The starting design was a 122-residue nanobody (VHH) modelled against a lipoprotein from Alphaproteobacteria, with all three CDRs on a largely helical surface. All structures and binding effects described here were computed, and none was measured in an experiment.

Target sequence: MARDFAALMRAKGAAAALVACLSLAACDGREESAIDNLANGANAAQVQNNLQAEARTLLEPLKPPEPGTPGGLPDDGTPLEEGAIDPDGPQGAAQLVQGYYGLLEERRFDEAQDLWNDQSAVGAEDAEAFARRFRSFSEIHANIGAPGQIEGAAGSLYVTVPVQVYGRLAANGKPWYRLRQVTLRRANDVPGSSDADRRWHIEAIGPYVPPENQDAASNVAE

Starting nanobody: EVQLQASGGGLVQAGGSLRLSCAASGSNFIVLPMAWYRQSPGKERELVAKSGFRKSTYADSVKGRFTISNDAAKNTVDLQMNSLKPEDTAVYYCNALVVIGTPGGSRLLEVWGQGTQVTVSS

Structure prediction before any mutation:
Amino acid sequence: MARDFAALMRAKGAAAALVACLSLAACDGREESAIDNLANGANAAQVQNNLQAEARTLLEPLKPPEPGTPGGLPDDGTPLEEGAIDPDGPQGAAQLVQGYYGLLEERRFDEAQDLWNDQSAVGAEDAEAFARRFRSFSEIHANIGAPGQIEGAAGSLYVTVPVQVYGRLAANGKPWYRLRQVTLRRANDVPGSSDADRRWHIEAIGPYVPPENQDAASNVAE
Amino acid sequence: EVQLQASGGGLVQAGGSLRLSCAASGSNFIVLPMAWYRQSPGKERELVAKSGFRKSTYADSVKGRFTISNDAAKNTVDLQMNSLKPEDTAVYYCNALVVIGTPGGSRLLEVWGQGTQVTVSS
């Protein structure tokens, strides 16, 4: 009787988890994707806790961490390149990332999604699902870091761009910020590739990994 | 400063063809999607075609007749207009989203070209 009630509670929990997983699989299963595209902290439970602590507070200024400090972009002192930007080079990739977050800032989500590789998980989702990733934010901004080196693999070229994403939560106006890393891909200049394939597209957005930690991350499995 | 220069308009008979061209010029910028809009007298400006990064999109009224193409190396977008109808008569405007580098950082801007008149006679 109590044992059957516990099994019933688990069965209802499984059904509720299935419905919640379908709802929260868009959120929870996609929360890592939302974090990969935007900073964490959009969790409704965390927003509710912050609301209790900050009720009726005036909006705080947006003050993301300075470069070279924890939470800030690297301060590597690399000089800006002079002259025309090569759209197919590292600086062109960084400018595309700026354009992406600029479109998110203006809530032009269809145009922002257009910058993704259409075969990527984010690029392939429907437009409404993409836009839903950003419903928890009232403001979205980004500081774009220096692009890494272009690397080749399997007929493609890749580059990474560090980004400090910041803004405000929609529920309470609270500031947030997070370091991310945008990976861009384009086809190499090989026979059979189209002009469209040879443009930079967003392939993935994920946690920022400093260069000195990339070798350690690859070796952690031991 | 980024400017868009459009060309290729003119007068053409119904059933004819025209090719519009638009070039972006300036310093220290990249071009994102480019587009063509049109405006007929007494009507609102409407999207004709957009050359996105993944695919091009078209207004229903021009599908199969118009083709948008770009050349990213030259920062140009062209609109090939075939099987023109009197209803296609309008001022055509090119449009681009650009990212401009400044000493204070980069900035996203929407830029419009000057219009070019297309007139399709019966």

Numbering runs sequentially along each chain and follows no antibody scheme. In CDR1, Asn28 rested on target Ile85, Ile30 on target Pro87, Gln95 and Leu96, and Leu32 on target Gly99. In CDR2, Phe53 sat among target Leu96, Asp114, Leu115, Arg199 and His201, Arg54 met target Asp114 and Asp118, and Lys50 formed a salt bridge with target Glu111. CDR3 lay along the target from Gln95 to Arg108. Each variant was compared with its parent, the best design up to that point.

Phe53Ile, in CDR2, was predicted to bind worse. Isoleucine still touched target Leu115 and His201 but lost Leu96, Asp114 and Arg199, suggesting that a branched side chain could not span the site as the ring had. The salt bridge from binder Lys50 also disappeared.

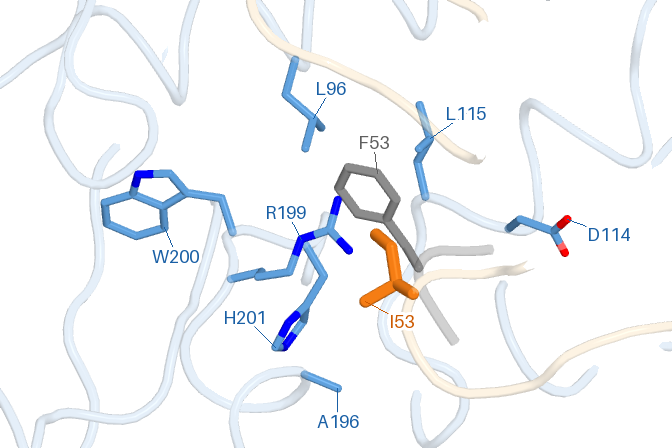
Phe53Ile near target Leu96, Leu115 and His201, with the old side chain gray, the new one orange and target residues blue. Dashes in these pictures mark polar contacts in a single prediction; the text goes by what most predictions agree on, which may be fewer bonds.

Ile30Met and Leu32Asp in CDR1, with Ser106Arg in CDR3, scored far below the parent. The original residues had all packed on the target, Ser106 against its Gln98. The variant could not be placed reliably, so there were no new contacts to explain the result.

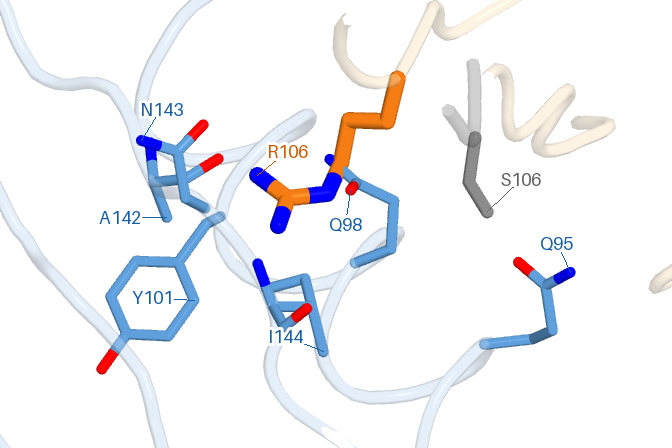
Ser106Arg, overlaid on the parent's pose, near target Gln95, Gln98 and Tyr101.

Thr102Val, in CDR3, left predicted affinity about the same. Neither side chain held a lasting contact with the target, so exchanging a hydroxyl for a methyl probably had little to act on. The parent was retained.

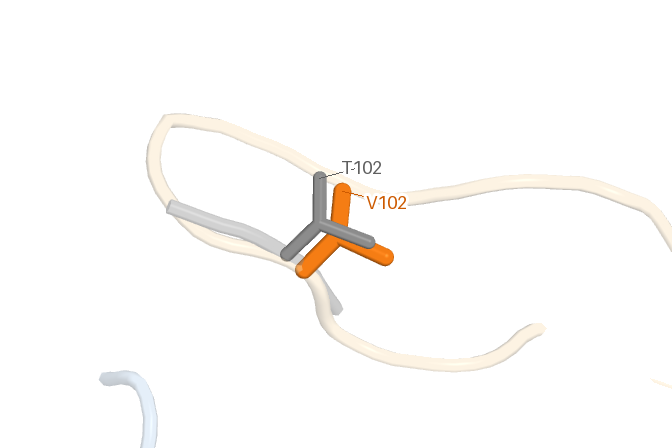
Thr102Val, with no target residue close enough to draw.

Phe53Ser was disfavored by the calculation. Serine hydrogen-bonded to target Asp114 but gave up all the ring's packing. As with isoleucine, the likely cost was lost surface contact, which the added polar bonds did not repay.

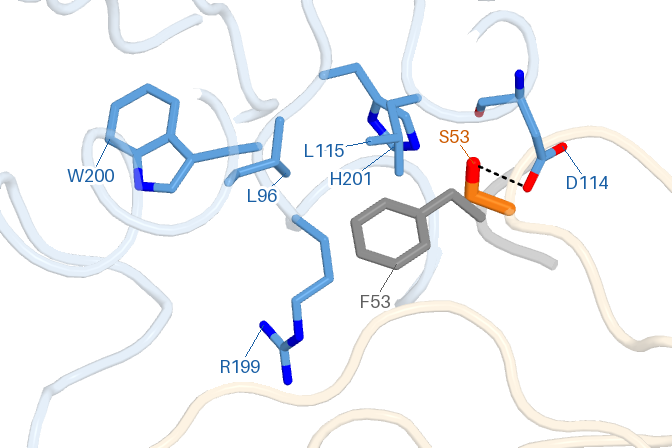
Phe53Ser near target Asp114, Leu115 and His201.

Ile30Arg, in CDR1, was expected to hurt binding greatly. Arginine bonded to the backbone of target Pro87 and Gly92 but left target Leu96, and binder Phe53 lost target His201. A long, charged side chain may have been hard to accommodate here.

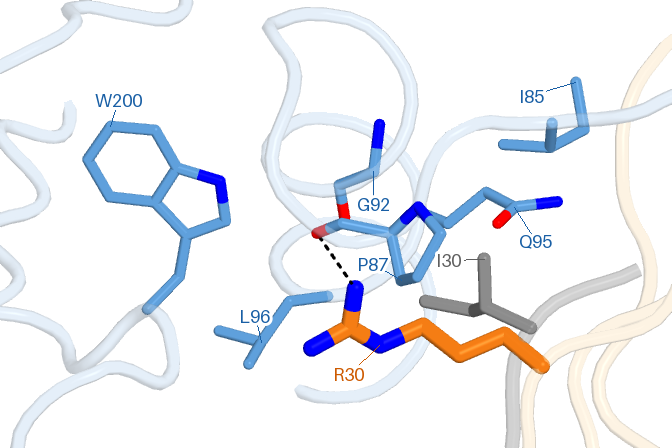
Ile30Arg near target Pro87, Gly92, Gln95 and Leu96.

Ser106Gly, in CDR3, was predicted to bind better. Serine had packed on target Gln98, whereas glycine only grazed it and Gln95. Nearby, the backbone of binder Gly101 gained a hydrogen bond to target Gln95, so the smaller, more flexible residue may have let the loop settle. This variant became the parent.

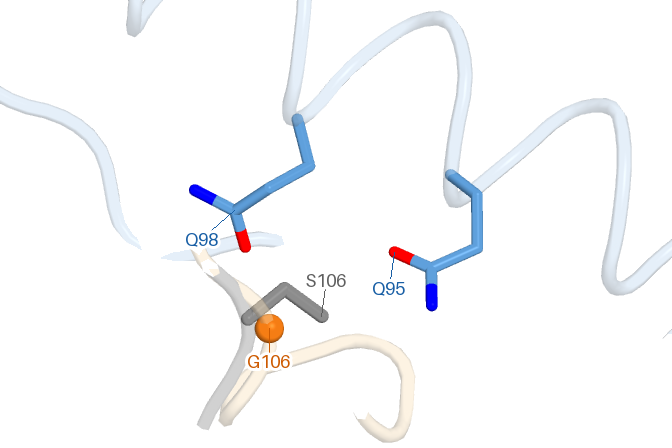
Ser106Gly beside target Gln95 and Gln98.

With Leu108Gly, in CDR3, predicted affinity fell sharply. Leucine had covered target Gly102 and Leu103. Without it the pose shifted, and the new glycine formed a backbone hydrogen bond with target Phe5. The leucine had probably anchored the loop on a nonpolar patch of helix.

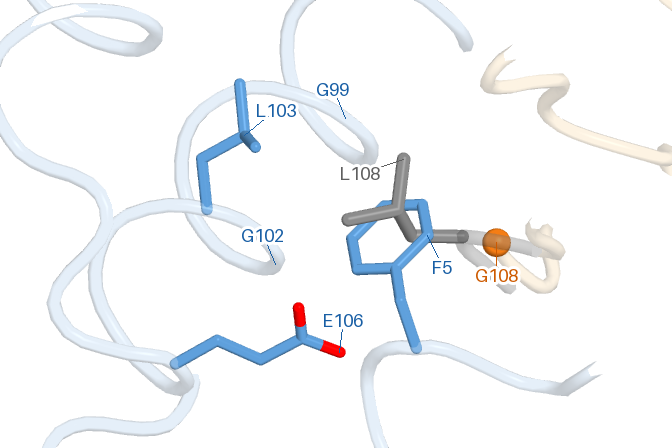
Leu108Gly with target Phe5, Gly102 and Leu103.

Phe29Trp, Gly52Thr and Gly101Ser, one in each CDR, scored far below the parent. Position 29 remained peripheral, Thr52 packed on target Asp114, and Ser101 bonded to target Gln95 as the glycine backbone had. However, binder Ile30 lost target Leu96, and binder Val31 and Phe53 lost their backbone bonds to target Arg199 and Asp114, respectively. Added bulk may have displaced the loops, though no single edit could be blamed.

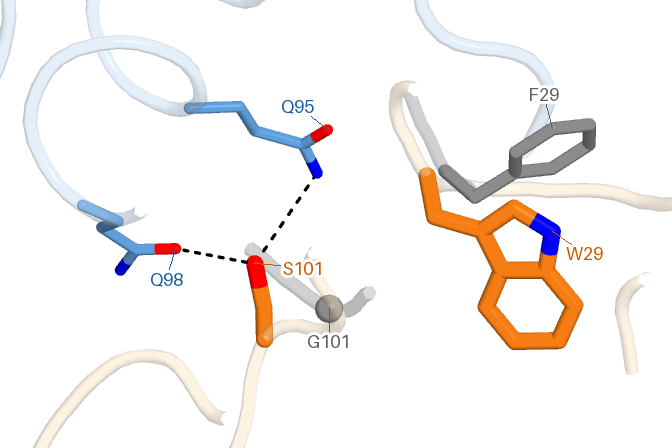
Gly101Ser and Phe29Trp with target Gln95 and Gln98.

Ile30Ser in CDR1, with Pro103Thr and Glu110Gln in CDR3, was strongly disfavored by the calculation. Ser30 bonded to target Gln95 but no longer packed on Pro87 or Leu96. Binder position 103 moved from target Ala94 to Ile144, and Gln110 bonded to target Arg108. Lost packing or the loss of proline's rigidity may have outweighed the new hydrogen bonds.

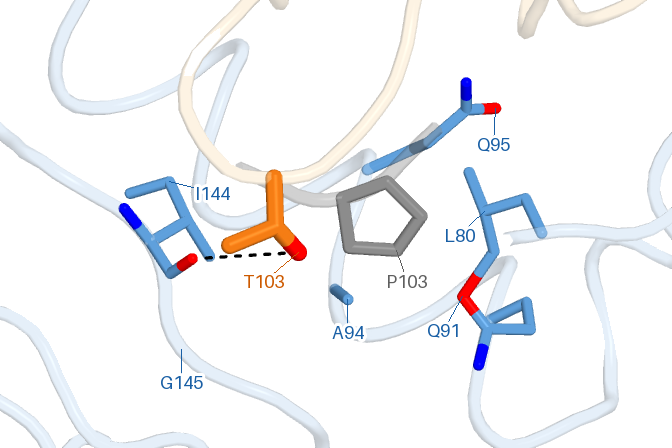
Pro103Thr near target Ala94 and Ile144.

With Ile30Gln, predicted affinity rose. Glutamine gave up target Leu96 but stayed on Pro87 and hydrogen-bonded to Gln95 and the Gly92 backbone. Binder Asn28 also gained packing on target Ala84 and bonds to the backbone of Gly83 and Ile85. A neutral amide seemed to suit this partly polar site, offering more reach than serine without arginine's charge. The edit joined Ser106Gly in the parent.

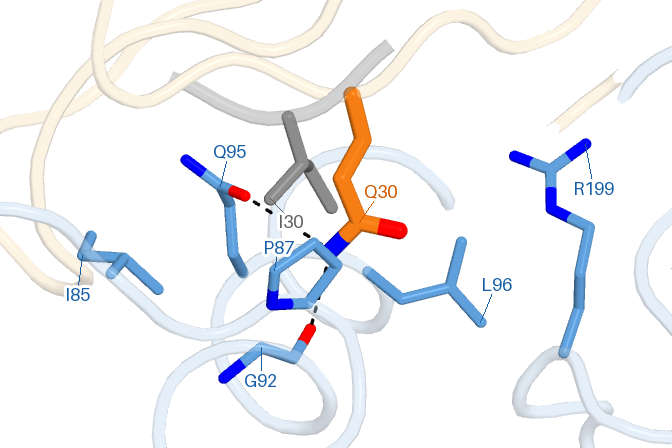
Ile30Gln near target Pro87, Gly92 and Gln95.

Asn28Ser and Gln30Leu in CDR1, with Arg54Ser in CDR2, were predicted to bind much worse. Ser28 only brushed the target loop that asparagine had held. Leu30 restored packing on target Leu96 but could not make glutamine's hydrogen bonds. Ser54 kept target Asp114 and Asp118 but lost arginine's bonds to the backbone of Gln113 and Trp116. Any of these polar losses could have contributed.

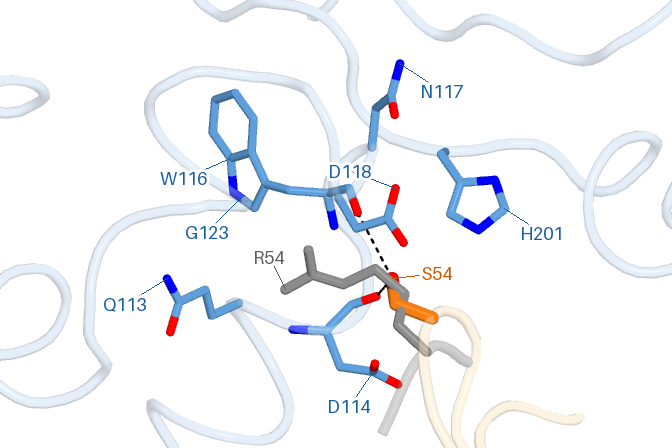
Arg54Ser near target Gln113, Asp114, Trp116 and Asp118.

Pro103Gly, in CDR3, scored about level with the parent and was not kept. Proline had packed on target Ala94 and Gln95, while glycine made only glancing contact. Backbone bonds from binder Lys55 and Gly104 also disappeared. The contacts did not explain why this cost so little.

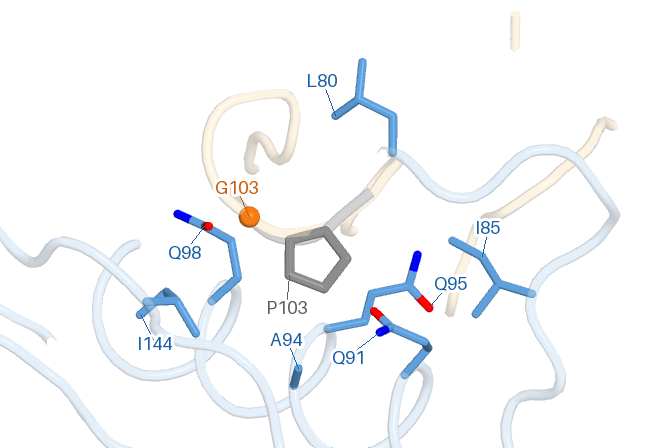
Pro103Gly near target Ala94, Gln95, Gln98 and Ile144.

Phe29Tyr, in CDR1, was expected to hurt binding severely. Both rings only skimmed target Gln95, but binder Asn28 lost its packing on target Ile85 and its bond to Gln95, and binder Leu32 lost target Leu103. The added hydroxyl may have acted indirectly, by changing the shape of CDR1.

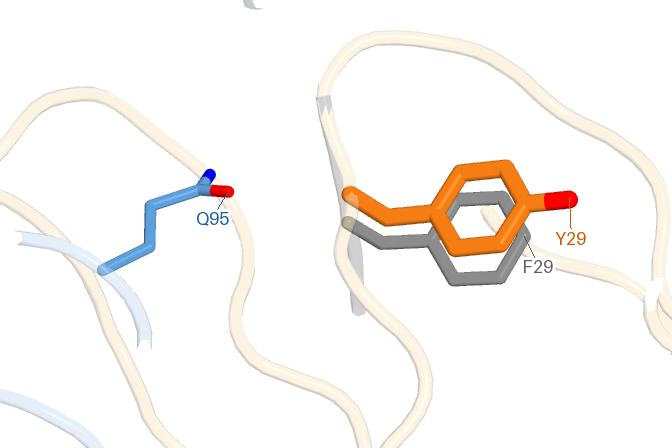
Phe29Tyr beside target Gln95.

Gln30Ile, Phe53Gly and Thr102Gly, spread over the three CDRs, sent predicted affinity far down. Ile30 traded hydrogen bonds for its original packing, Gly53 vacated the aromatic site, and binder Gly102 lost target Leu80 and Ile85, which threonine had reached in this parent. Binder Asn28 also loosened. Removing the ring probably contributed, given the earlier single edits there.

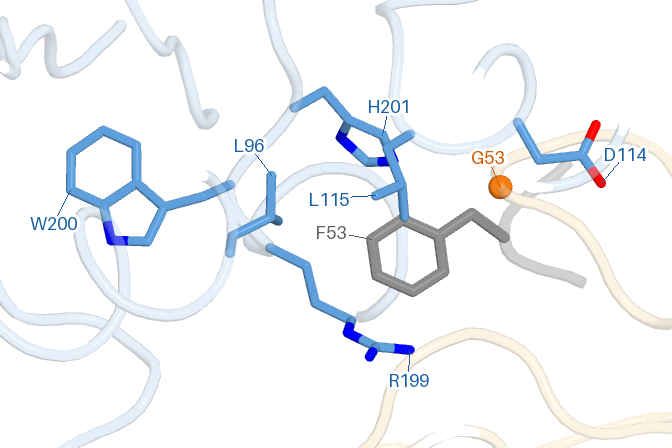
Phe53Gly near target Leu96, Asp114, Leu115 and His201.

Leu32Asn, in CDR1, scored far below the parent. Leucine had packed on target Gly99 and Leu103, whereas asparagine found no stable partner. Binder Asn28 and Gln30 also lost contacts with target Ile85 and Pro87. Although similar in size, the amide appeared to be a poor match for this nonpolar surface.

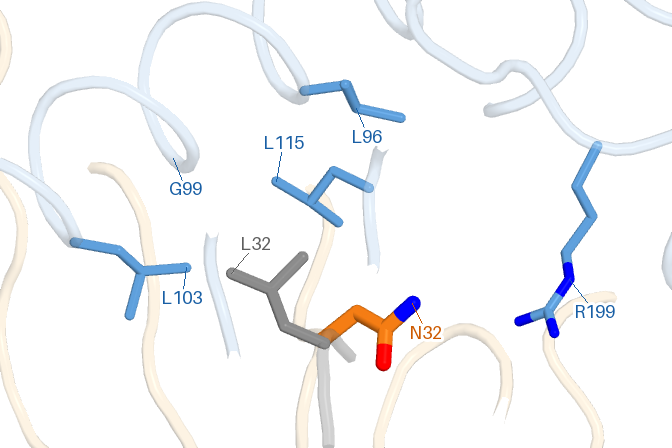
Leu32Asn near target Gly99 and Leu103.

Pro33Met, Phe53Tyr and Thr102Val, one in each CDR, were favored by the calculation. Tyr53 kept the phenylalanine's contacts and added a hydrogen bond to the backbone of target Trp200. Met33 packed on target Glu111, and Val102 on target Leu80 and Ile85, as their predecessors had. The new bond was a plausible cause, but it was not isolated, and Thr102Val had been tested alone only when that position lacked steady contact. All three edits passed into the parent.

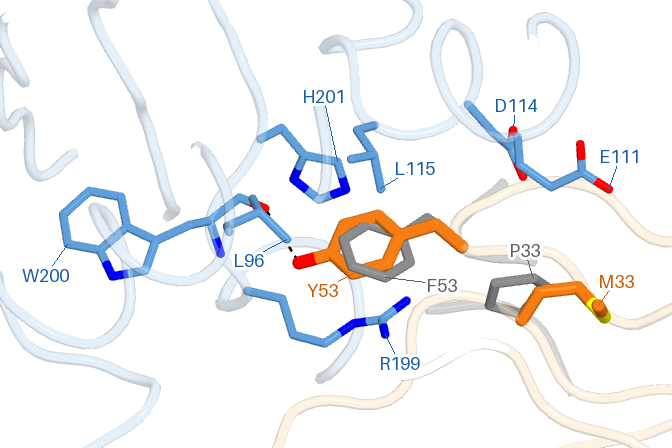
Phe53Tyr and Pro33Met with target Glu111, Asp114, Trp200 and His201.

Lys50Asp and Lys55Ser in CDR2, with Arg107Ala in CDR3, were predicted to bind far worse. Asp50 lost the salt bridge to target Glu111, and Ser55 bonded to target Asp114 without lysine's packing. Position 107 stayed marginal, while binder Glu110 lost its salt bridge to target Arg108. Removing positive charge and adding negative charge probably suited this acidic patch poorly, though the edits were not separated.

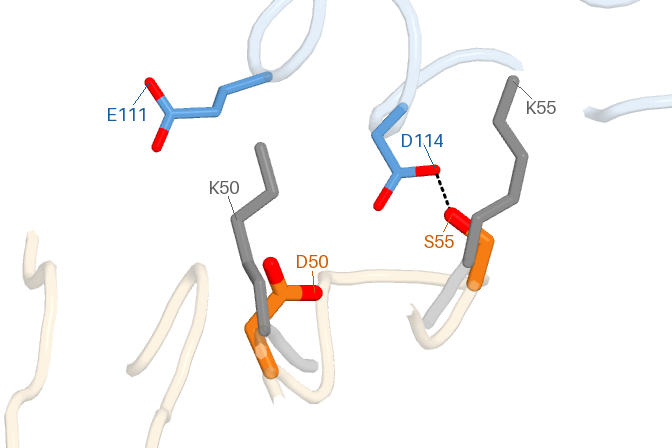
Lys55Ser and Lys50Asp near target Glu111 and Asp114.

The best design overall carried Ile30Gln, Pro33Met, Phe53Tyr, Thr102Val and Ser106Gly. It was predicted to bind far better than the start, and its interface was modelled with confidence.

Final nanobody: EVQLQASGGGLVQAGGSLRLSCAASGSNFQVLMMAWYRQSPGKERELVAKSGYRKSTYADSVKGRFTISNDAAKNTVDLQMNSLKPEDTAVYYCNALVVIGVPGGGRLLEVWGQGTQVTVSS

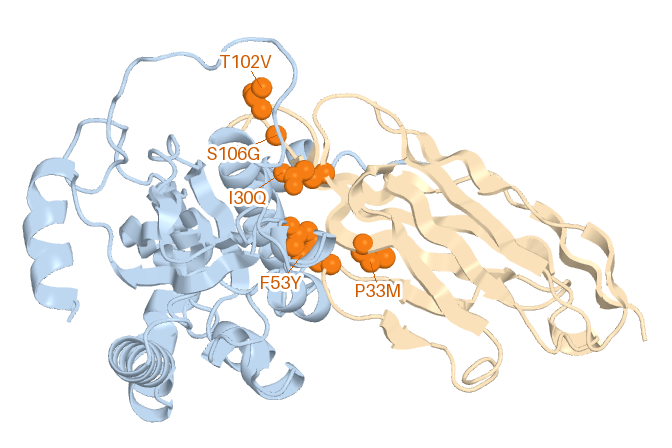
The final complex, with the target pale blue, the binder pale orange and side chains that differ from the start as orange spheres.

Against this target, the predictions favored nonpolar anchors bordered by well-placed polar groups. On the binder, that meant an aromatic ring at 53 among target Leu96, Leu115 and His201, and leucines at 32 and 108 over the helix bearing target Leu103. Amides at 28 and 30 supplied hydrogen bonds between target Gly83 and Gln95, while basic residues at 50, 54 and 55 faced the acidic patch around target Glu111 and Asp114. Glycine was preferred to serine at 106, and phenylalanine was best left at 29 despite its slight contact. The calculation argued against losing the ring at 53, making 32 polar, removing the side chain at 108 or placing arginine at 30, and, less directly, against stripping positive charge from CDR2.